# Swaps in an antibody Fv against a GIY-YIG domain protein

The target is a GIY-YIG domain-containing protein from Candidatus Kuenenbacteria.

Target sequence: MSYKVYLLKSELDNTYYIGYTGDIENRLEYHNNGKVKYTSKKKPWRLIGYEEYNKENEARWREYTLKHNANEHYKFIKKVAKI

Starting Fv, numbered sequentially along each chain: VH: QVQLVQSGAEVKKPGSSVKVSCKASGYNLKYYFMHWVRQAPGQGLEWIGYIYPGWGLIEYNQKFKDKATITADESTNTAYMELSSLRSEDTAVYYCARTQFRNSYWGQGTLVTVSS VL: DIQMTQSPSTLSASVGDRVTITCSASSSETPGHWYQQKPGKAPKLLIYTASNLQSGVPARFSGSGSGTEFTLTISSLQPDDFATYYCHQKNDNTRTFGQGTKVEVK

A model of the two together, with the target as the first chain:
Amino acid sequence: MSYKVYLLKSELDNTYYIGYTGDIENRLEYHNNGKVKYTSKKKPWRLIGYEEYNKENEARWREYTLKHNANEHYKFIKKVAKI
Amino acid sequence: QVQLVQSGAEVKKPGSSVKVSCKASGYNLKYYFMHWVRQAPGQGLEWIGYIYPGWGLIEYNQKFKDKATITADESTNTAYMELSSLRSEDTAVYYCARTQFRNSYWGQGTLVTVSS
Amino acid sequence: DIQMTQSPSTLSASVGDRVTITCSASSSETPGHWYQQKPGKAPKLLIYTASNLQSGVPARFSGSGSGTEFTLTISSLQPDDFATYYCHQKNDNTRTFGQGTKVEVK
Repeated sequence: MSYKVYLLKSELDNTYYIGYTGDIENRLEYHNNGKVKYTSKKKPWRLIGYEEYNKENEARWREYTLKHNANEHYKFIKKVAKI
Repeated sequence: QVQLVQSGAEVKKPGSSVKVSCKASGYNLKYYFMHWVRQAPGQGLEWIGYIYPGWGLIEYNQKFKDKATITADESTNTAYMELSSLRSEDTAVYYCARTQFRNSYWGQGTLVTVSS
Repeated sequence: DIQMTQSPSTLSASVGDRVTITCSASSSETPGHWYQQKPGKAPKLLIYTASNLQSGVPARFSGSGSGTEFTLTISSLQPDDFATYYCHQKNDNTRTFGQGTKVEVK
């Protein structure tokens, strides 16, 4: 089983959201059903891409890094959105 | 108006292959998950797999990993599922479906009959 | 692997009856969904995320449950409700349907 650190884009205002999950389709449904406080105001969201990890703690740590390091955040978006 | 239109019924011999198409209209399939589900006569629904074409993400039910090949052609907005090494137990109606958020759109189904 | 078991497999009922269908899942990680299917037709979503009624679905349909147990209830069966019902769960890249419950005329 793999974990994904994913990038979403709001169809409402084109902002990005980063998270991690073991099931990307199910997690996207969760966001678009308004079940996540931080993303509910800007739904619907579209999956742009992701990185894969073998262990949950690796994905969780990567998500933390991406949310707290502007350089890594920028690199991730460029890599995953293929820009 | 989202619509999924599948290719017509097929009659196949054991050992052959078949490729079922699912043409999407009303949206760009590149950015949405497309599922394949089958239903043998008188039986329940079985999930085969999905594709997210925009990122090349494909997932299979382990039961079908060596049986089915799911692809998509973004230029024609069409998803495909190919079944190989057909056996009589592969006789079923095959559906494509886009189920995301509160939306559930299904193709009309494609009957594949495998007989000698 | 997620396994889902529906009960009963077949149910005979009359118009006006209260109908209850249950679904047991082998994992409690995600809420179940409910589909209706009539012969020759694709499945139609009725209930999503255990208890949320899909738009356009009559109010006589309701869903409940949590953990591994989910229930679909039809409060007063109508002629249009004779069909086969499936529970469905999405979890960890696994998608599973129950074996179905056929609701037929008594």

All structures and binding outcomes here are computed predictions, not measurements.

Design 1. VH Trp55Gln, in CDR-H2, is expected to improve binding greatly. The tryptophan rests against target Gly49 and Tyr50, whereas glutamine lies along target Leu47 and Ile48 and hydrogen-bonds to the Ile48 backbone. An amide probably suits this strand because it can satisfy an exposed backbone group. The VH Phe101 backbone also gains a bond to target Glu29. This design becomes the template for further swaps.

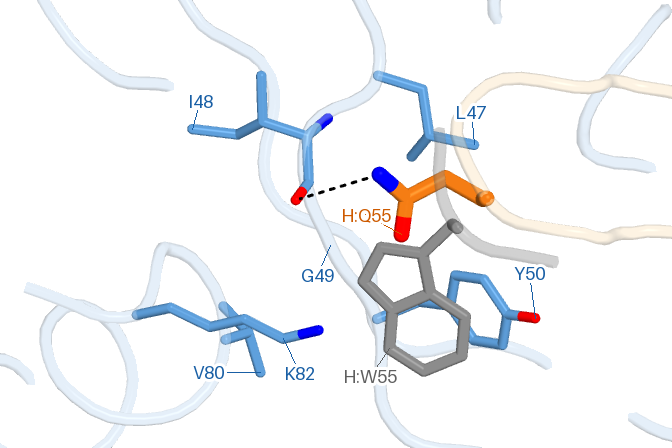
VH Trp55Gln, with the old side chain gray, the new one orange, and target residues, including Leu47 to Tyr50, blue. Each close-up shows one of several predicted models, with close polar atoms joined by dashes; the text follows the consensus of the predictions, so the two can differ.

Design 2. With VH Phe33Leu, VH Tyr52Ile and VL Thr94Ala, predicted affinity falls far below the template's. In the template, VH Phe33 covers target Ile24 and Glu25, VH Tyr52 bonds to the target Leu47 backbone, and VL Thr94 makes no lasting contact. The variant cannot be placed reliably, so blaming the lost rings is only an inference.

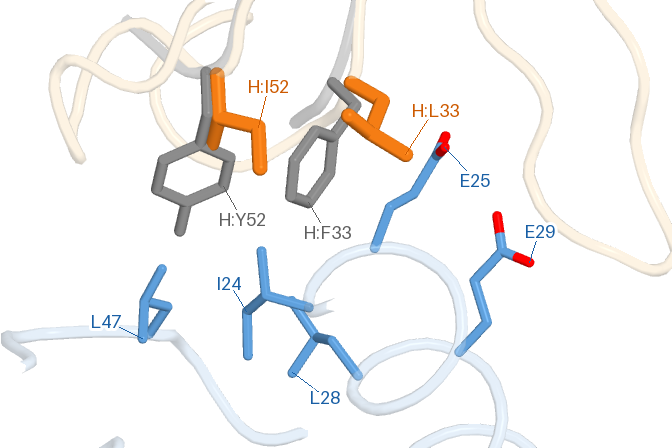
VH Phe33Leu and Tyr52Ile, overlaid on the template's pose, near target Ile24, Glu25 and Leu47.

Design 3. The swaps are VH Leu57Phe, VL Thr30Val and VL Lys90Tyr, and the computed outcome is a steep decline in binding. Beforehand, VH Leu57 sits against target Lys4 and Tyr50, VL Thr30 grazes target Asn26, and VL Lys90 forms salt bridges with target Glu25 and Glu29. The new rings may crowd the interface, but no dependable pose emerges to show it.

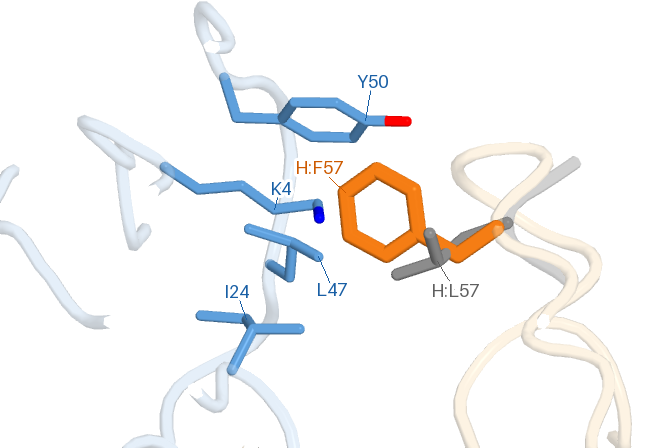
VH Leu57Phe, overlaid on the template's pose, near target Lys4 and Tyr50.

Design 4. Grafting VH Tyr52Trp onto the template greatly loosens its predicted grip. Tryptophan still touches target Leu47 but loses the hydrogen bond to its backbone, suggesting that this CDR-H2 position needs the tyrosine hydroxyl. VH Gln55 also loses contact with that leucine, and VH Phe101 its bond to target Glu29.

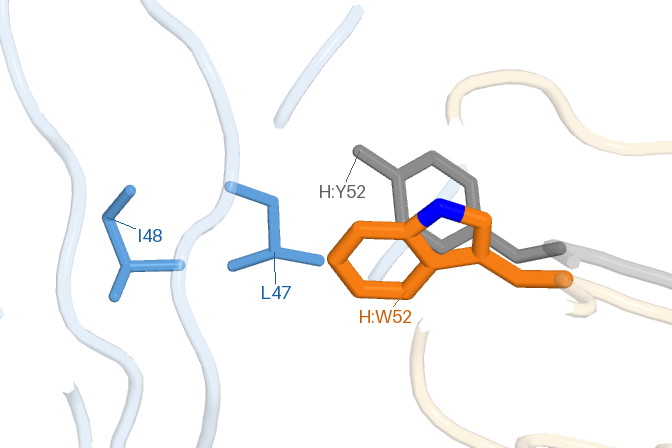
VH Tyr52Trp beside target Leu47 and Ile48.

Design 5. VL Asp92Gly, in CDR-L3, is expected to weaken binding. The aspartate's backbone bonds to target Asp23, while glycine only brushes that loop. The pose shifts, and VL Asn93 loses its bonds to target Gly22 and Asp23. Glycine's flexibility may unsettle a backbone that has to hold its shape.

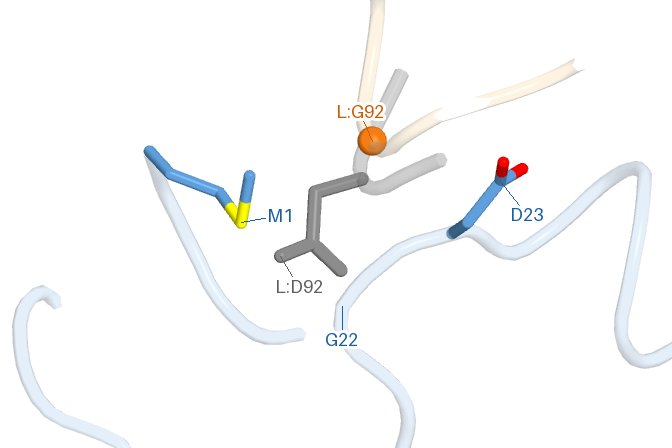
VL Asp92Gly beside target Met1, Gly22 and Asp23.

Design 6. With VH Arg102Asn and VL Asp92Asn, predicted affinity rises above the template's. In CDR-H3, the arginine has no stable partner, but VH Asn102 hydrogen-bonds to target Asn33. VL Asn92 keeps the backbone bond to target Asp23 while removing a negative charge near it. Either swap could be responsible, and both enter the template.

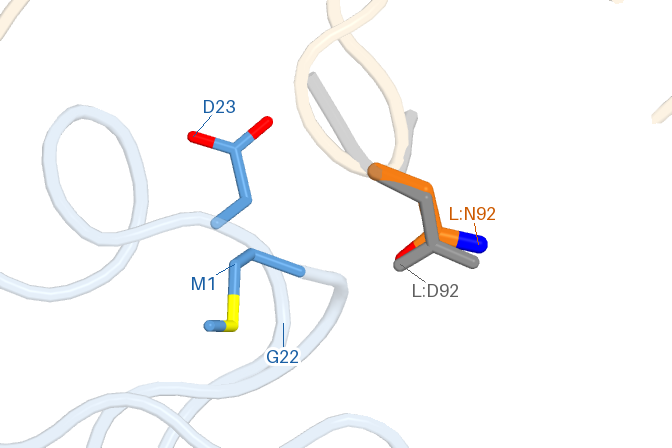
VL Asp92Asn beside target Met1, Gly22 and Asp23.

Design 7. The binder receives VH Leu29Phe, VL Pro31Val and VL Lys90Ser, and the modelled outcome is better binding. VL Ser90 trades a salt bridge with target Glu29 for a hydrogen bond to target Asn26, so that charge pair seems dispensable. In CDR-L1, VL Val31 just reaches the same asparagine, while VH position 29 stays out of contact. VH Phe101 regains its bond to target Glu29. All three swaps are kept, their separate contributions unknown.

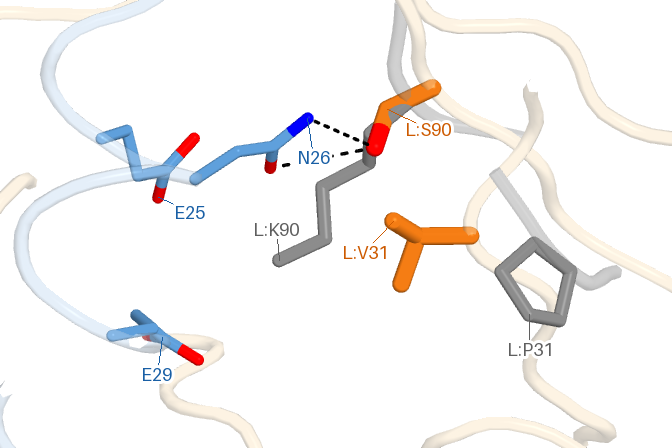
VL Lys90Ser and Pro31Val near target Glu25, Asn26 and Glu29.

Design 8. Adding VH Tyr52Phe, VH Phe101Leu and VL Asn91Gly sharply loosens the template's predicted grip. Lacking a hydroxyl, VH Phe52 cannot bond to the target Leu47 backbone. VH position 101 leaves target Glu29, Tyr30 and Asn33 for Asn32, while VL position 91 remains marginal. The pose shifts and VH Gln55 loses its bond to target Ile48, so poorer anchoring on the strand is a plausible cause.

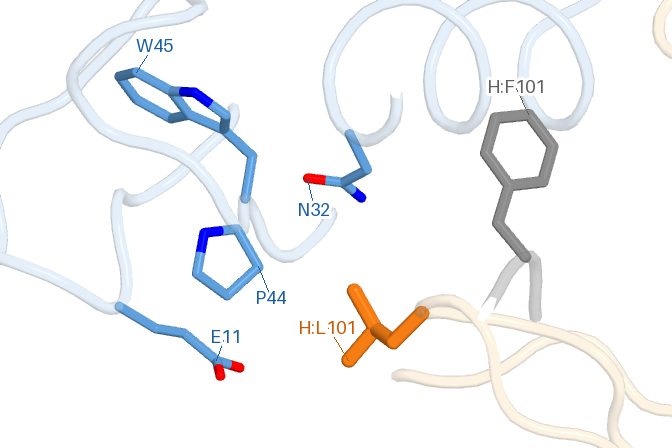
VH Phe101Leu near target Asn32, Pro44 and Trp45, with the template overlaid on the new pose.

Design 9. VH Met34Leu, VH Thr99Ser and VL Gly32Ile are together expected to improve binding. None of the new residues holds a target contact, and VH position 99 gives up a faint one with target Glu25 and Glu29. VL Val31 settles against target Asn26, while VH Phe101 loses its backbone bond. The contacts do not clearly explain the gain, which may reflect better support for the loops. All three join the template.

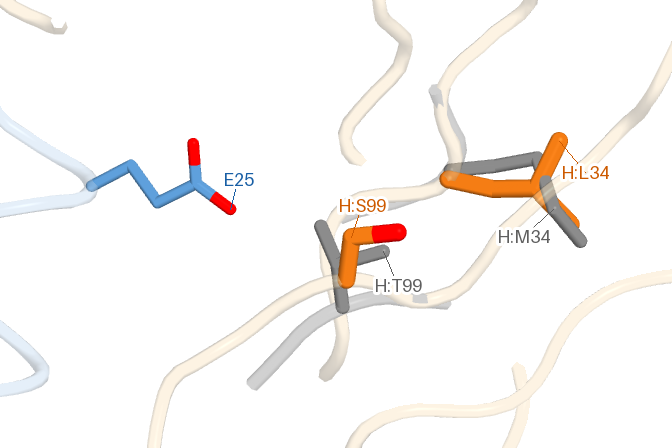
VH Thr99Ser and Met34Leu near target Glu25.

Design 10. With VH Tyr31His, in CDR-H1, computed affinity drops far below the template's. Tyrosine leans on target Arg46, whereas histidine only skims target Asp23 in a shifted pose. The salt bridge from VH Glu59 to target Lys4 also goes. The larger, electron-rich ring is probably the better partner for arginine.

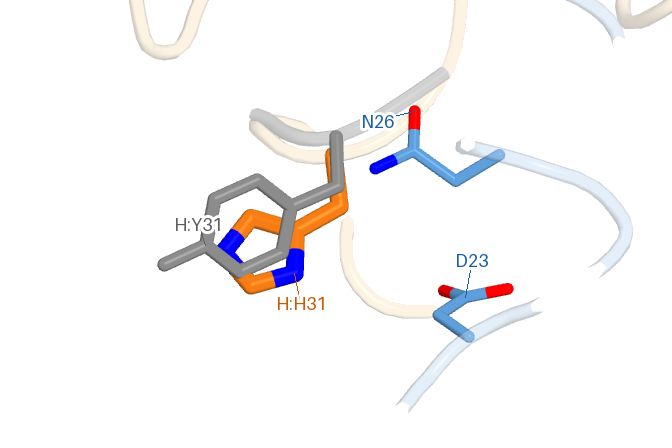
VH Tyr31His near target Asp23 and Asn26, with the template overlaid on the new pose.

Design 11. The swaps are VH Phe101Gly, VL Asn92Arg and VL Thr94Leu, and the predicted result is a large decline in binding. In the template, VH Phe101 lies against target Glu29, VL Asn92 engages target Met1 and Asp23, and VL Thr94 grazes that aspartate. The variant's placement is uncertain, leaving the cause unresolved.

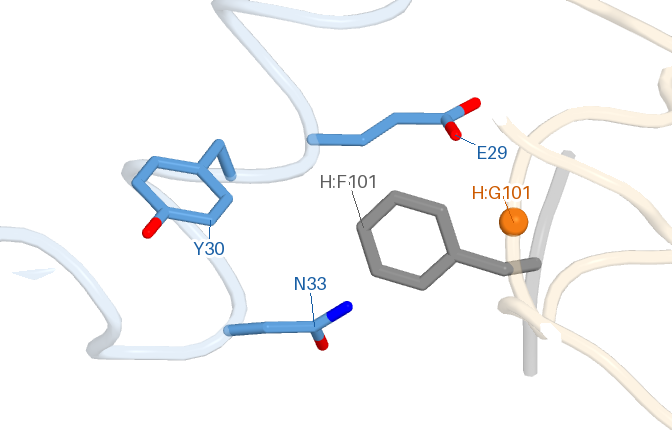
VH Phe101Gly, overlaid on the template's pose, near target Glu29, Tyr30 and Asn33.

Design 12. Grafting on VH Phe33Trp, VH Leu57Phe and VL Asn93Tyr greatly loosens the modelled grip. The original VH residues fit against target Ile24, Glu25, Lys4 and Tyr50, and VL Asn93 hydrogen-bonds along target Gly22 to Ile24. Each replacement is bulkier and may not fit, though there is no trustworthy pose to check.

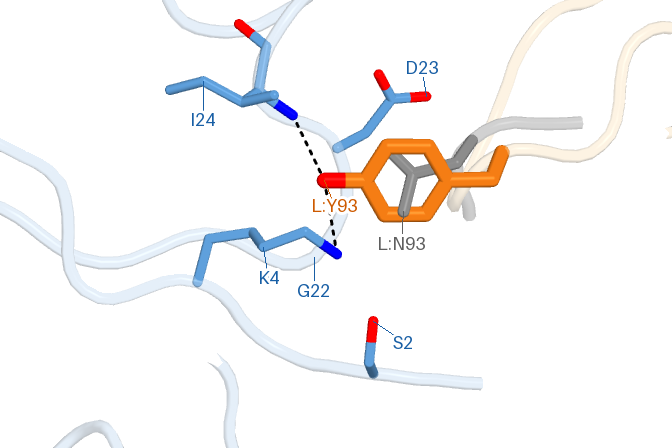
VL Asn93Tyr near target Gly22, Asp23 and Ile24.

Design 13. VH Tyr52Leu, VH Phe101Gly and VL Asn91Tyr are expected to weaken binding severely. VH Leu52 touches target Leu47 without the hydrogen bond, and VH Gly101 exchanges packing against target Glu29 for a backbone bond. VL Tyr91 stays peripheral, and the VH Glu59 salt bridge disappears. The missing VH Tyr52 hydroxyl is again a suspect.

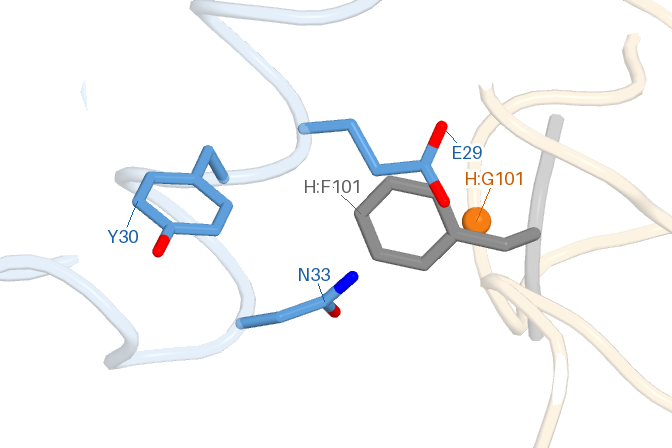
VH Phe101Gly beside target Glu29, Tyr30 and Asn33.

Design 14. With VH Tyr52Phe, Leu57Val and Phe101Leu, predicted affinity is far lower than the template's. VH Val57 still meets target Lys4 and Tyr50, and VH Leu101 keeps target Glu29 while adding Asn32. VH Phe52, however, lacks the bond to target Leu47, and packing apparently cannot compensate.

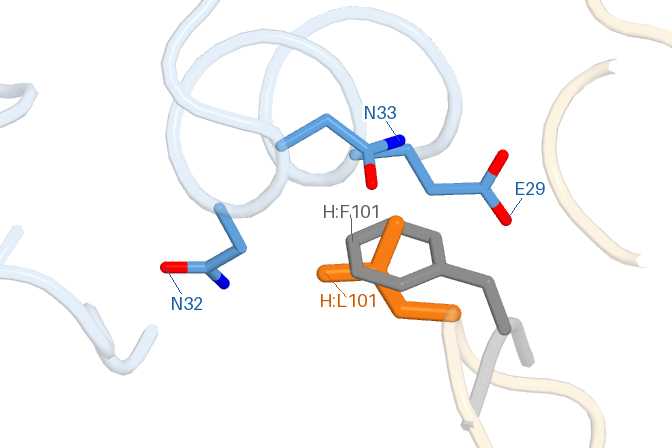
VH Phe101Leu near target Glu29, Asn32 and Asn33, with the template overlaid on the new pose.

Design 15. The binder receives VH Phe33Val, Phe101Tyr and Asn102Thr, and the computed outcome is much weaker binding. The smaller VH Val33 keeps target Glu25 but loses Ile24. VH Tyr101 adds contact with target Asn33, but VH Thr102 drops the hydrogen bond to it. Either loss along this helix could matter.

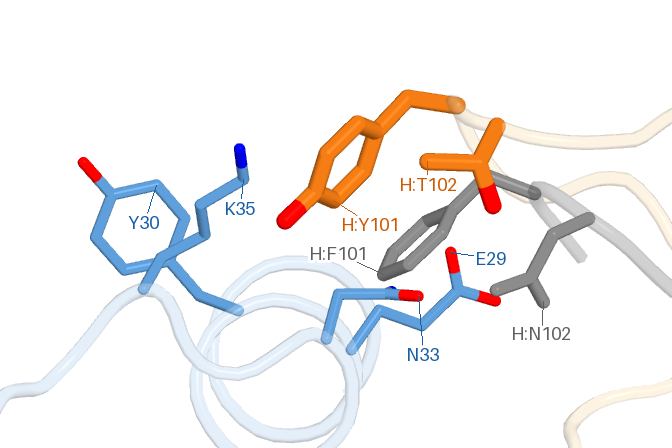
VH Phe101Tyr and Asn102Thr near target Glu29, Tyr30 and Asn33.

Design 16. Placing VH Leu57Asn in the template's CDR-H2 greatly loosens its predicted grip. Leucine spans target Lys4 and Tyr50, whereas asparagine keeps only Tyr50, adding a hydrogen bond to it. Nearby, VH Gln55 loses its bond to target Ile48. A nonpolar side chain seems better suited to the lysine's carbon stem and the tyrosine ring.

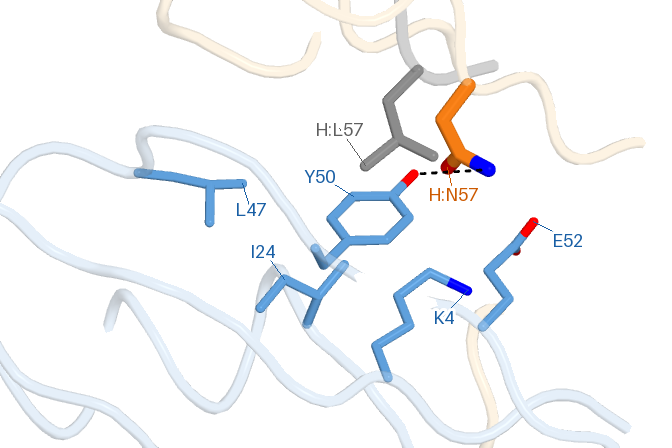
VH Leu57Asn near target Lys4, Leu47 and Tyr50.

The best overall is design 9, predicted to bind far better than the starting Fv, with a confidently modelled interface. It carries VH Leu29Phe, Met34Leu, Trp55Gln, Thr99Ser and Arg102Asn, plus VL Pro31Val, Gly32Ile, Lys90Ser and Asp92Asn.

Final sequence: VH: QVQLVQSGAEVKKPGSSVKVSCKASGYNFKYYFLHWVRQAPGQGLEWIGYIYPGQGLIEYNQKFKDKATITADESTNTAYMELSSLRSEDTAVYYCARSQFNNSYWGQGTLVTVSS VL: DIQMTQSPSTLSASVGDRVTITCSASSSETVIHWYQQKPGKAPKLLIYTASNLQSGVPARFSGSGSGTEFTLTISSLQPDDFATYYCHQSNNNTRTFGQGTKVEVK

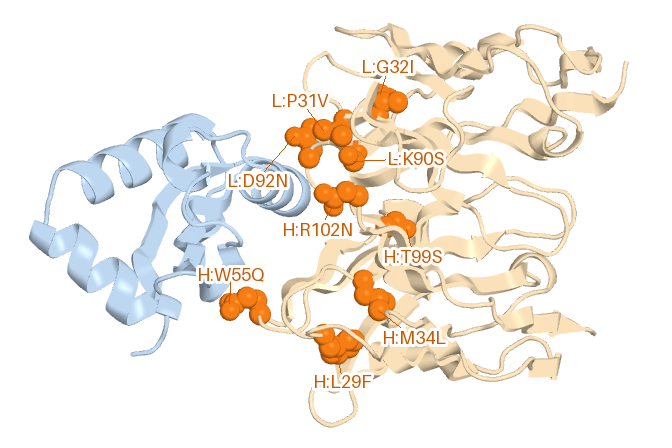
The final complex, with the target pale blue, the binder pale orange and side chains that differ from the start as orange spheres.

Against this target, the predictions favor hydrogen bonds from VH Tyr52 and Gln55 to the backbone of the target's Leu47–Ile48 strand. They also favor tyrosine at VH 31 against target Arg46, and leucine at VH 57 against target Lys4 and Tyr50. Single swaps support all four choices.

Elsewhere the evidence is less direct. On the target helix, the favored design sets aromatic VH Phe33 and Phe101 beside the hydrogen-bonding VH His35, VH Asn102 and VL Ser90. Neutral amides at VL 92 and 93 hold the target's Asp23 loop, and VL Arg95 pairs with target Asp23 and Glu25. The predictions argue against removing the VH Tyr52 hydroxyl, putting asparagine at VH 57 or glycine at VL 92, and enlarging several contact residues at once.